Designing a minibinder against lumazine synthase

The target is 6,7-dimethyl-8-ribityllumazine synthase from Alphaproteobacteria, an enzyme of riboflavin biosynthesis. The binder is a helical protein of 81 residues.

Target sequence: MTKIAVICASWNEDIVASARKSFEAEMTRQGFPQNSIEVFYVPGSLEIPLTGKILLENGYDIAVGIGFVVNGGIYRHEFVGQAVVDGIVNVQLQTGKPFLSVVLTPITFNEHVPENVKYFIDHMVIKGREAAHACVKMLEFTGKRKQAA

Starting binder: GLAELFKMIMDIAKENKLTEEESDRLFDYALHGGPDAEQDENGLYLITEEEAEEFIERLENDPELAKEVLEEIVEKLKKER

Predicted complex (target, then binder):
């Protein structure tokens, strides 16, 4: 059975969950049973690459990282976003397995403005569906689309 | 399994109201040998990749041990505040 890991950063949960739910719904529509998808939660986006490496080395066929990076840490959010994407690329090369990124680094975001939150919740529905389409294509490319155990 | 271990890590971080930085450190220690994980002068963990994988497997297969290790890491982080 195809094993899909979805790795969700824990900050801005509503926005990240929007992409996750959209991804799951589209994967179901594409014929993947719910038990082919396992969701993992990590503290922040910087933990996505290591988590994906562990999972891809432990029987998962593909990993999908979902994160929403805003200013609020030691580093500027653009540098955090770049580090995450670079880490994901490195893990793909190390494992030889696909590792998709849905990590957004918005230029401006205010979590205390409901309209900002809603905008990104709605936007992440689109990103989640796009990630599912990419996931299916990569599983086809790697010969892992077959659902039989 | 791994999903249960990762959930336990996040639950413990939330229960102890760890900051974002502290939660990152809890996660790192848990995956690199526990509260006594050592790093070199460049920030690289001294534990080998194979040793870290074995440690993670131990935590995955022994939830009581995992909880004890995670709680010990939390106490270490609180002392460093």

The site runs from a target strand carrying Phe40, Tyr41 and Val42, through a loop at Pro43, into a helix bearing Glu47, Leu50, Thr51, Lys53, Ile54 and Leu55. Trp11 sits on a neighbouring loop.

All structures and outcomes here are computed rather than measured, reflecting how a prediction model rates each interface. Each variant is built on the best design so far, called the template.

1. The Leu31→Ile + Ile56→Tyr variant is predicted to associate with the target more readily than the starting binder. In the binder's second helix, Leu31 rests against target Leu50 and Ile54, whereas Ile31 only grazes Ile54. In the third helix, Tyr56 keeps its predecessor's contact with Ile54. Elsewhere, binder Leu2 loses target Asn58, and binder Glu53 is no longer close to target Glu57. Less charge repulsion or the broader aromatic surface may help, though neither change is tested alone. Both enter the template.

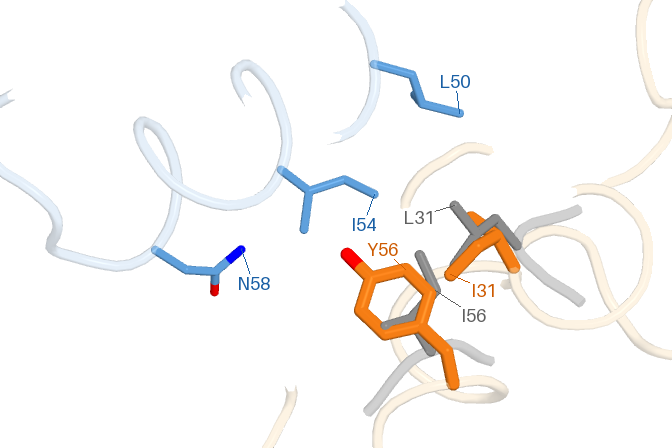
Leu31→Ile + Ile56→Tyr near target Leu50, Ile54 and Asn58, with old side chains in gray, new ones in orange and target residues in blue. In every panel, a dashed line is a polar contact in that particular model; the text follows the consensus of the predictions, so the two can differ.

2. Grafting Leu2→Met + Asp24→Tyr onto the template greatly loosens its predicted grip. Leu2, in the first helix, only brushes target Phe40, Ile54 and Leu55, while Asp24, in the second, lies against the similarly charged target Glu47. The variant cannot be placed reliably, so its contacts are unknown. Tyrosine removes a negative charge but may be too bulky here, and methionine could also contribute. The template stays as it is.

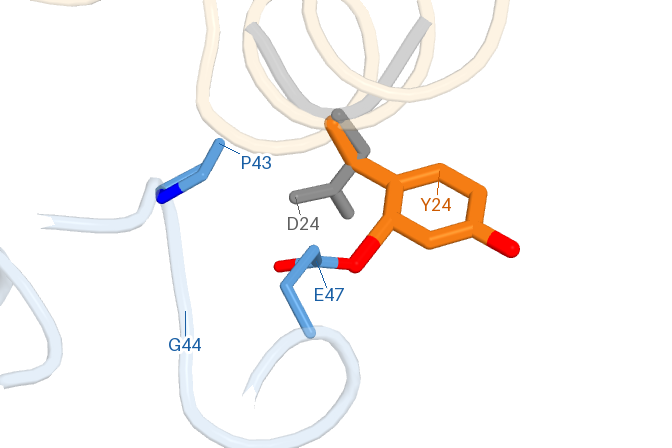
Asp24→Tyr beside target Pro43, Gly44 and Glu47.

3. After Phe6→Tyr + Tyr56→Ile, the binder is expected to show a large loss in affinity. In the template, Phe6 reaches from the first helix to target Phe40 and Thr51, and Tyr56 meets target Ile54. The variant has no dependable binding geometry and is dropped. Since the starting binder tolerates Ile56, suspicion falls on Tyr6, whose hydroxyl may be costly to bury.

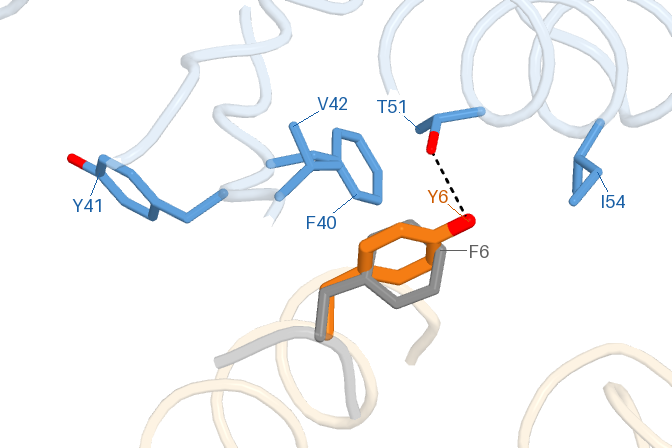
Phe6→Tyr among target Phe40, Val42, Thr51 and Ile54.

4. With Phe27→Tyr, predicted binding improves. Phe27, in the second helix, lies against target Val42, Pro43 and Glu47. Tyrosine gives up Val42, keeps the other two and forms hydrogen bonds to both the side chain and backbone of target Thr51. An interface hydroxyl generally needs a partner to repay the cost of leaving water, and this one appears to find it. Tyr27 joins the template.

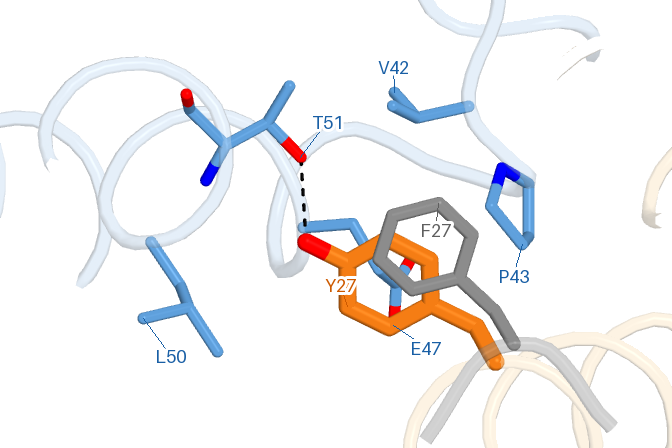
Phe27→Tyr with target Val42, Pro43, Glu47 and Thr51.

5. The Phe6→Leu + Tyr27→Ala variant is predicted to associate far less readily than the template. It removes two rings that meet target Thr51, one also covering Phe40 and the other Pro43 and Glu47. No convincing complex emerges. The smaller side chains probably leave gaps, and alanine cannot supply tyrosine's hydrogen bonds, but the two effects cannot be separated. Neither change is kept.

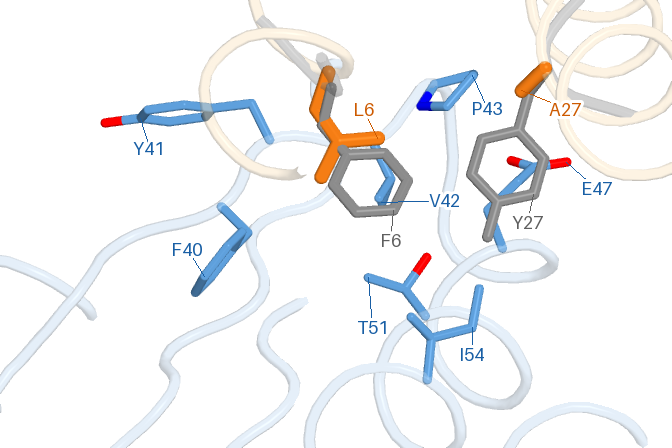
Phe6→Leu + Tyr27→Ala laid onto the template's pose, near target Phe40, Pro43, Glu47 and Thr51.

6. Introducing Leu2→Phe + Phe6→Val sharply weakens the modelled grip. In the template, these first-helix residues touch target Leu55 and the Phe40 and Thr51 pair, respectively. The variant's position on the target is uncertain, and it is set aside. Valine is short and a poor helix former, and a ring one turn away may be no substitute for the one lost.

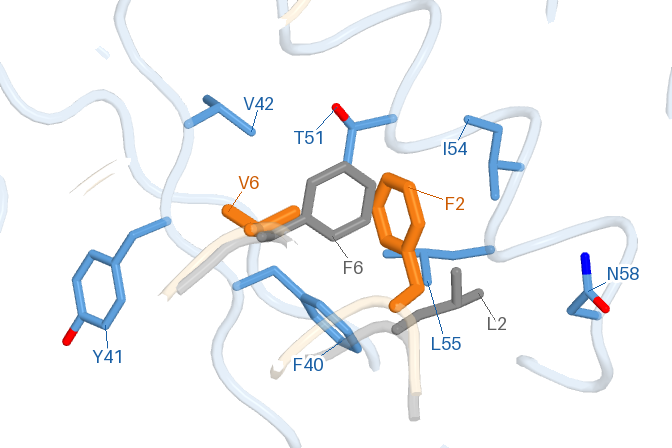
Leu2→Phe + Phe6→Val laid onto the template's pose, near target Phe40, Thr51 and Leu55.

7. After Glu20→Gln + Asp24→Gln, the binder shows a predicted gain in affinity. Both changes replace second-helix acids with neutral amides. Gln20 rests on target Trp11 just as Glu20 does. Gln24 turns a like-charge encounter with target Glu47 into a hydrogen bond, and also reaches Pro43. That exchange is the likeliest explanation, although position 20 may share the credit. Both glutamines are carried forward.

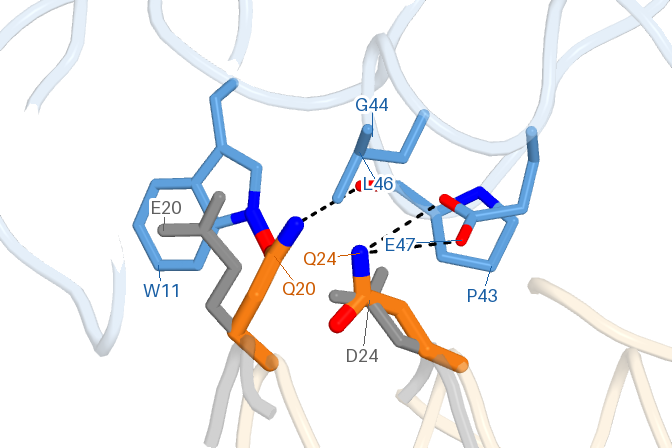
Glu20→Gln + Asp24→Gln beside target Trp11, Pro43 and Glu47.

8. With Ala3→Pro + Gln20→Arg, computed binding deteriorates severely. Ala3, near the start of the first helix, sits against target Glu38 and Phe40, and Gln20 against target Trp11. Neither replacement can be located with confidence. Proline may distort the helix's approach to the strand, while the long, charged arginine may fit poorly by the loop. The template is unchanged.

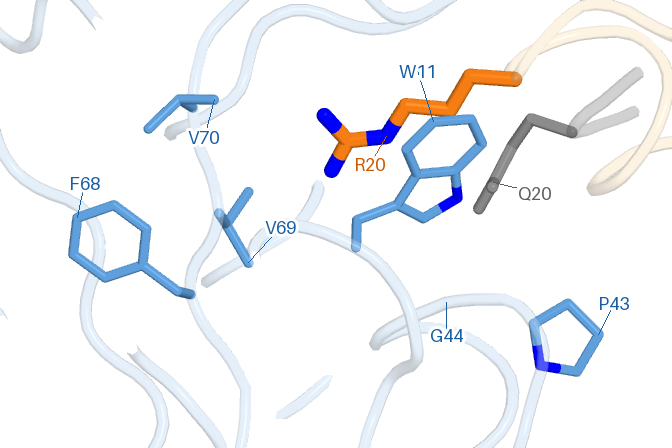
Gln20→Arg near target Trp11, Pro43 and Gly44.

9. The Ala3→Pro + Asp28→Asn variant is expected to associate much less readily than the template. Ala3 touches the target strand, whereas Asp28, in the second helix, has no consistent target partner. Again there is no reliable complex, and the pair is discarded. Proline is the feature shared with the previous variant, which makes it the stronger suspect.

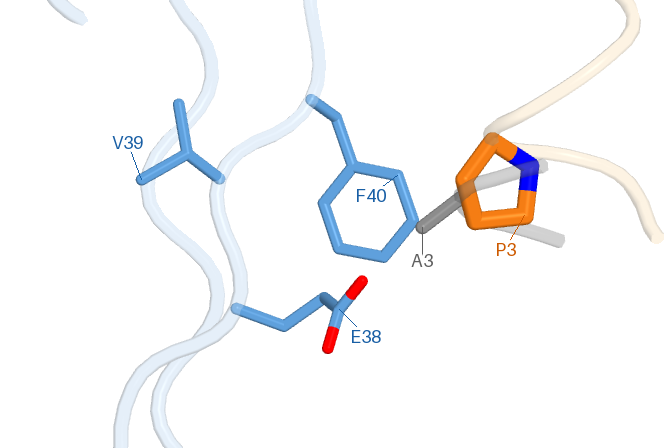
Ala3→Pro beside target Glu38, Val39 and Phe40.

10. Grafting Met10→Lys + Glu21→Phe onto the template loosens its predicted hold drastically. Met10, in the first helix, spreads across target Tyr41, Val42 and Pro43, and Glu21, in the second, touches target Ile74. The variant yields no trustworthy contacts and is not kept. Burying lysine's charge on that largely nonpolar patch is a plausible penalty, though Phe21 cannot be cleared.

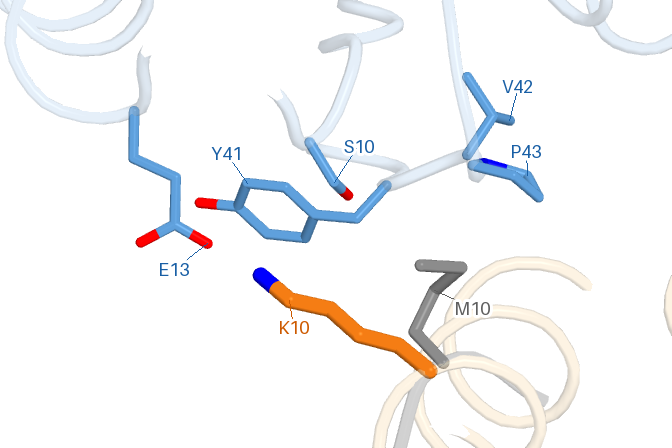
Met10→Lys laid onto the template's pose, near target Tyr41, Val42 and Pro43.

11. After Asp28→Asn alone, predicted affinity is about level with the template's. Where aspartate has no steady contact, asparagine skims target Glu47 and Leu50, and binder Leu2 picks up target Ile54. The template keeps Asp28. This neutral result suggests that Pro3 drives the loss in variant 9.

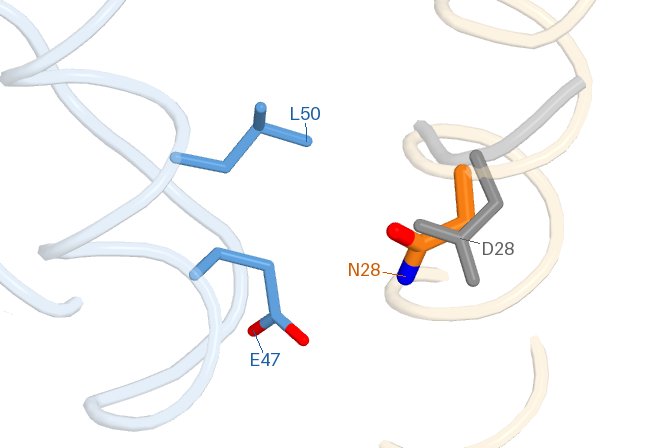
Asp28→Asn beside target Glu47 and Leu50.

12. With Gln20→Tyr + Ser23→Ile, modelled binding deteriorates. Both sit in the second helix. Tyr20 keeps target Trp11 and adds Pro43 and Gly44, while Ile23 meets Pro43 as serine does. Binder Ile31 gains target Leu50, but binder Gln24 loses Pro43. The larger side chains may crowd this loop and displace a useful neighbour, so extra contact need not mean a better fit. Neither is retained.

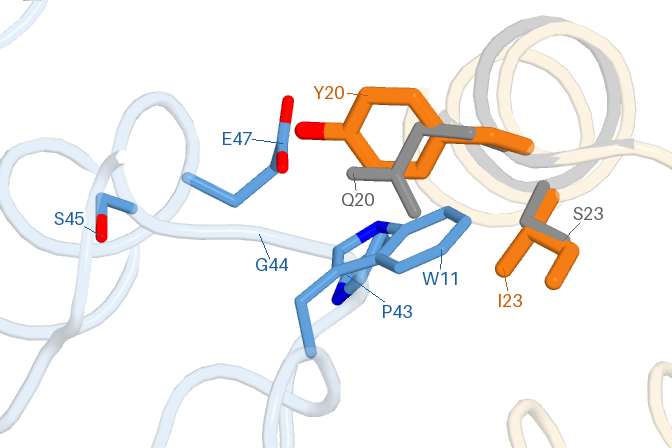
Gln20→Tyr + Ser23→Ile around target Trp11, Pro43 and Gly44.

13. The Glu21→Asp + Tyr27→Arg variant is predicted to associate far less readily than the template. It shortens the side chain touching target Ile74 and replaces the ring hydrogen-bonded to target Thr51. Arginine might seem a natural partner for target Glu47, but no credible bound arrangement appears. Losing tyrosine's shape and hydroxyl is a likely cause, with the role of Asp21 unresolved. The template stands.

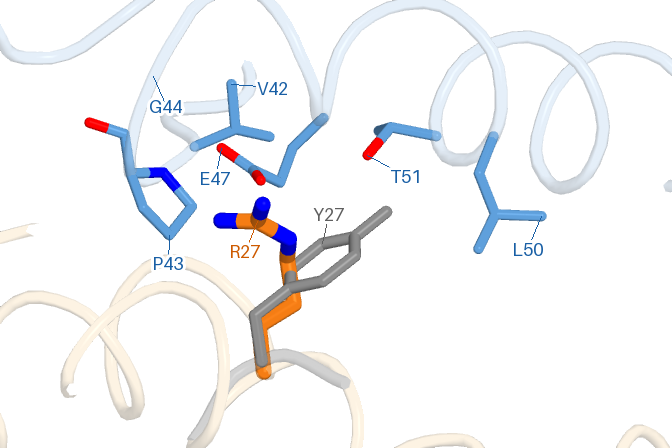
Tyr27→Arg laid onto the template's pose, near target Pro43, Glu47 and Thr51.

14. Adding Met10→Ile + Ser23→Pro weakens the computed grip. Ile10 retains methionine's contacts with target Tyr41, Val42 and Pro43, but Pro23 only grazes Pro43, against which serine sits closely. Binder Gln20 loses target Trp11 and Gln24 loses Pro43, although binder Lys14 gains a salt bridge to target Glu13. Proline probably disturbs the second helix and shifts its neighbours. Both changes are left behind.

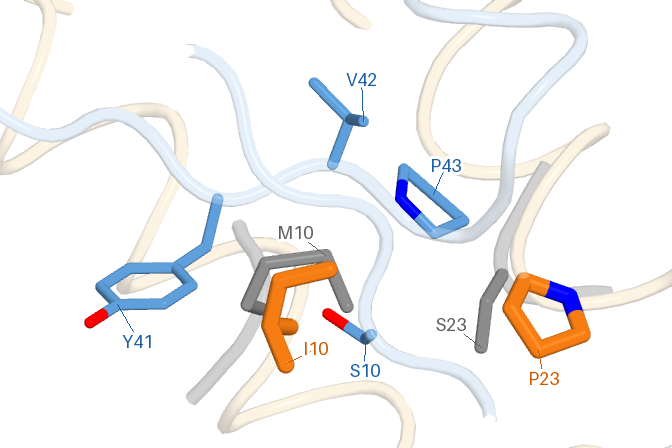
Met10→Ile + Ser23→Pro beside target Tyr41, Val42 and Pro43.

15. After Leu2→Gln + Phe6→Leu, the binder is expected to suffer a large loss in affinity. A polar residue replaces the leucine touching target Leu55 and Asn58, and the ring against target Phe40 and Thr51 disappears. The variant has no well-defined placement and is rejected. Every replacement of Phe6 so far accompanies a steep predicted loss, suggesting a need for that ring, though each comes with a second change.

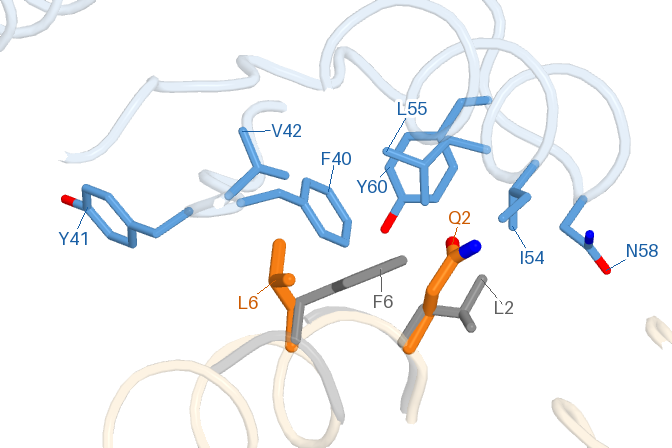
Leu2→Gln + Phe6→Leu laid onto the template's pose, near target Phe40, Leu55 and Asn58.

16. With Ile31→Phe + Leu44→Asn, predicted binding improves. Phe31 rests on target Ile54, as Ile31 does in the template, and binder position 44, in a loop, has no steady target contact before or after. Binder Leu2 gains Ile54, and Tyr27 adds a hydrogen bond to the backbone of target Glu47, though binder Asp28 now approaches that residue's like charge. The larger ring may seat the helices better, but an indirect effect of Asn44 is also possible. Both changes are kept.

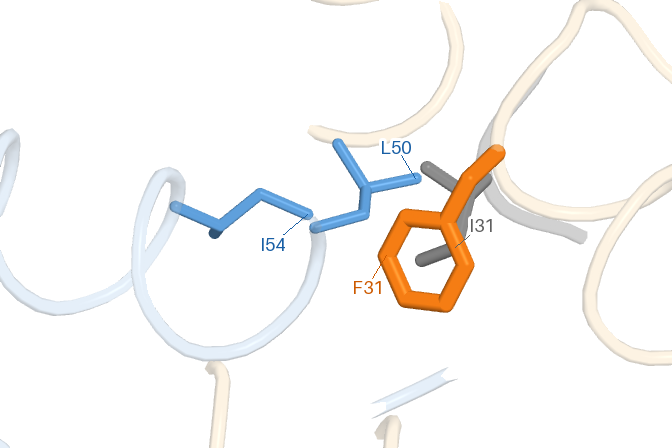
Ile31→Phe beside target Leu50 and Ile54.

Variant 16 is the best design overall and is predicted to bind far better than the starting binder. It carries Glu20→Gln + Asp24→Gln + Phe27→Tyr + Leu31→Phe + Leu44→Asn + Ile56→Tyr, and its interface is modelled with confidence.

Final binder: GLAELFKMIMDIAKENKLTQEESQRLYDYAFHGGPDAEQDENGNYLITEEEAEEFYERLENDPELAKEVLEEIVEKLKKER

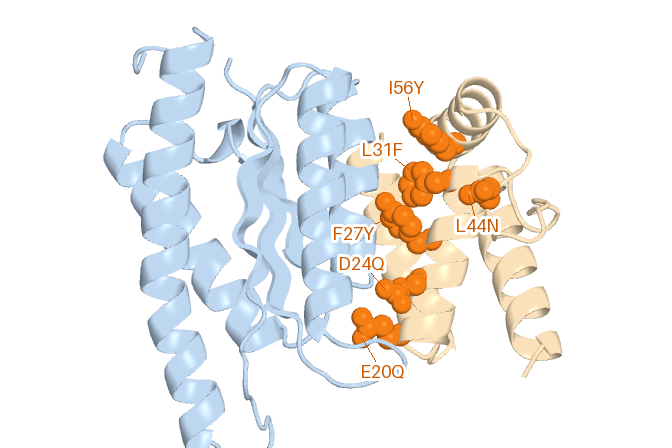
The whole final complex, with the target in pale blue, the binder in pale orange and side chains that differ from the start as orange spheres.

Against this target, the predictions favor a nonpolar face on the binder's first helix. Phe6 covers target Phe40 and Thr51, Met10 spans Tyr41 to Pro43, a small Ala3 sits by Phe40, and Leu2 meets Ile54 and Leu55. Aromatic residues at binder positions 31 and 56 also suit target Ile54, though each arrives in a pair of changes. Binder Glu49 supplies a salt bridge to target Lys53 whose value is untested.

On the second helix, they favor neutral side chains that can form hydrogen bonds. The clearest case is Tyr27, which combines ring packing with bonds to target Thr51 and the Glu47 backbone. Gln24 partners target Glu47, Gln20 lies on Trp11, and a small Ser23 fits beside Pro43.

The predictions argue against proline at binder positions 3 and 23, replacing Phe6 and removing the ring at 27. They also discourage lysine at 10, an acid or a bulky ring at 24, and added bulk at 20 and 23 together. These cautions are inferred from paired changes, so they are less certain than the case for tyrosine at 27.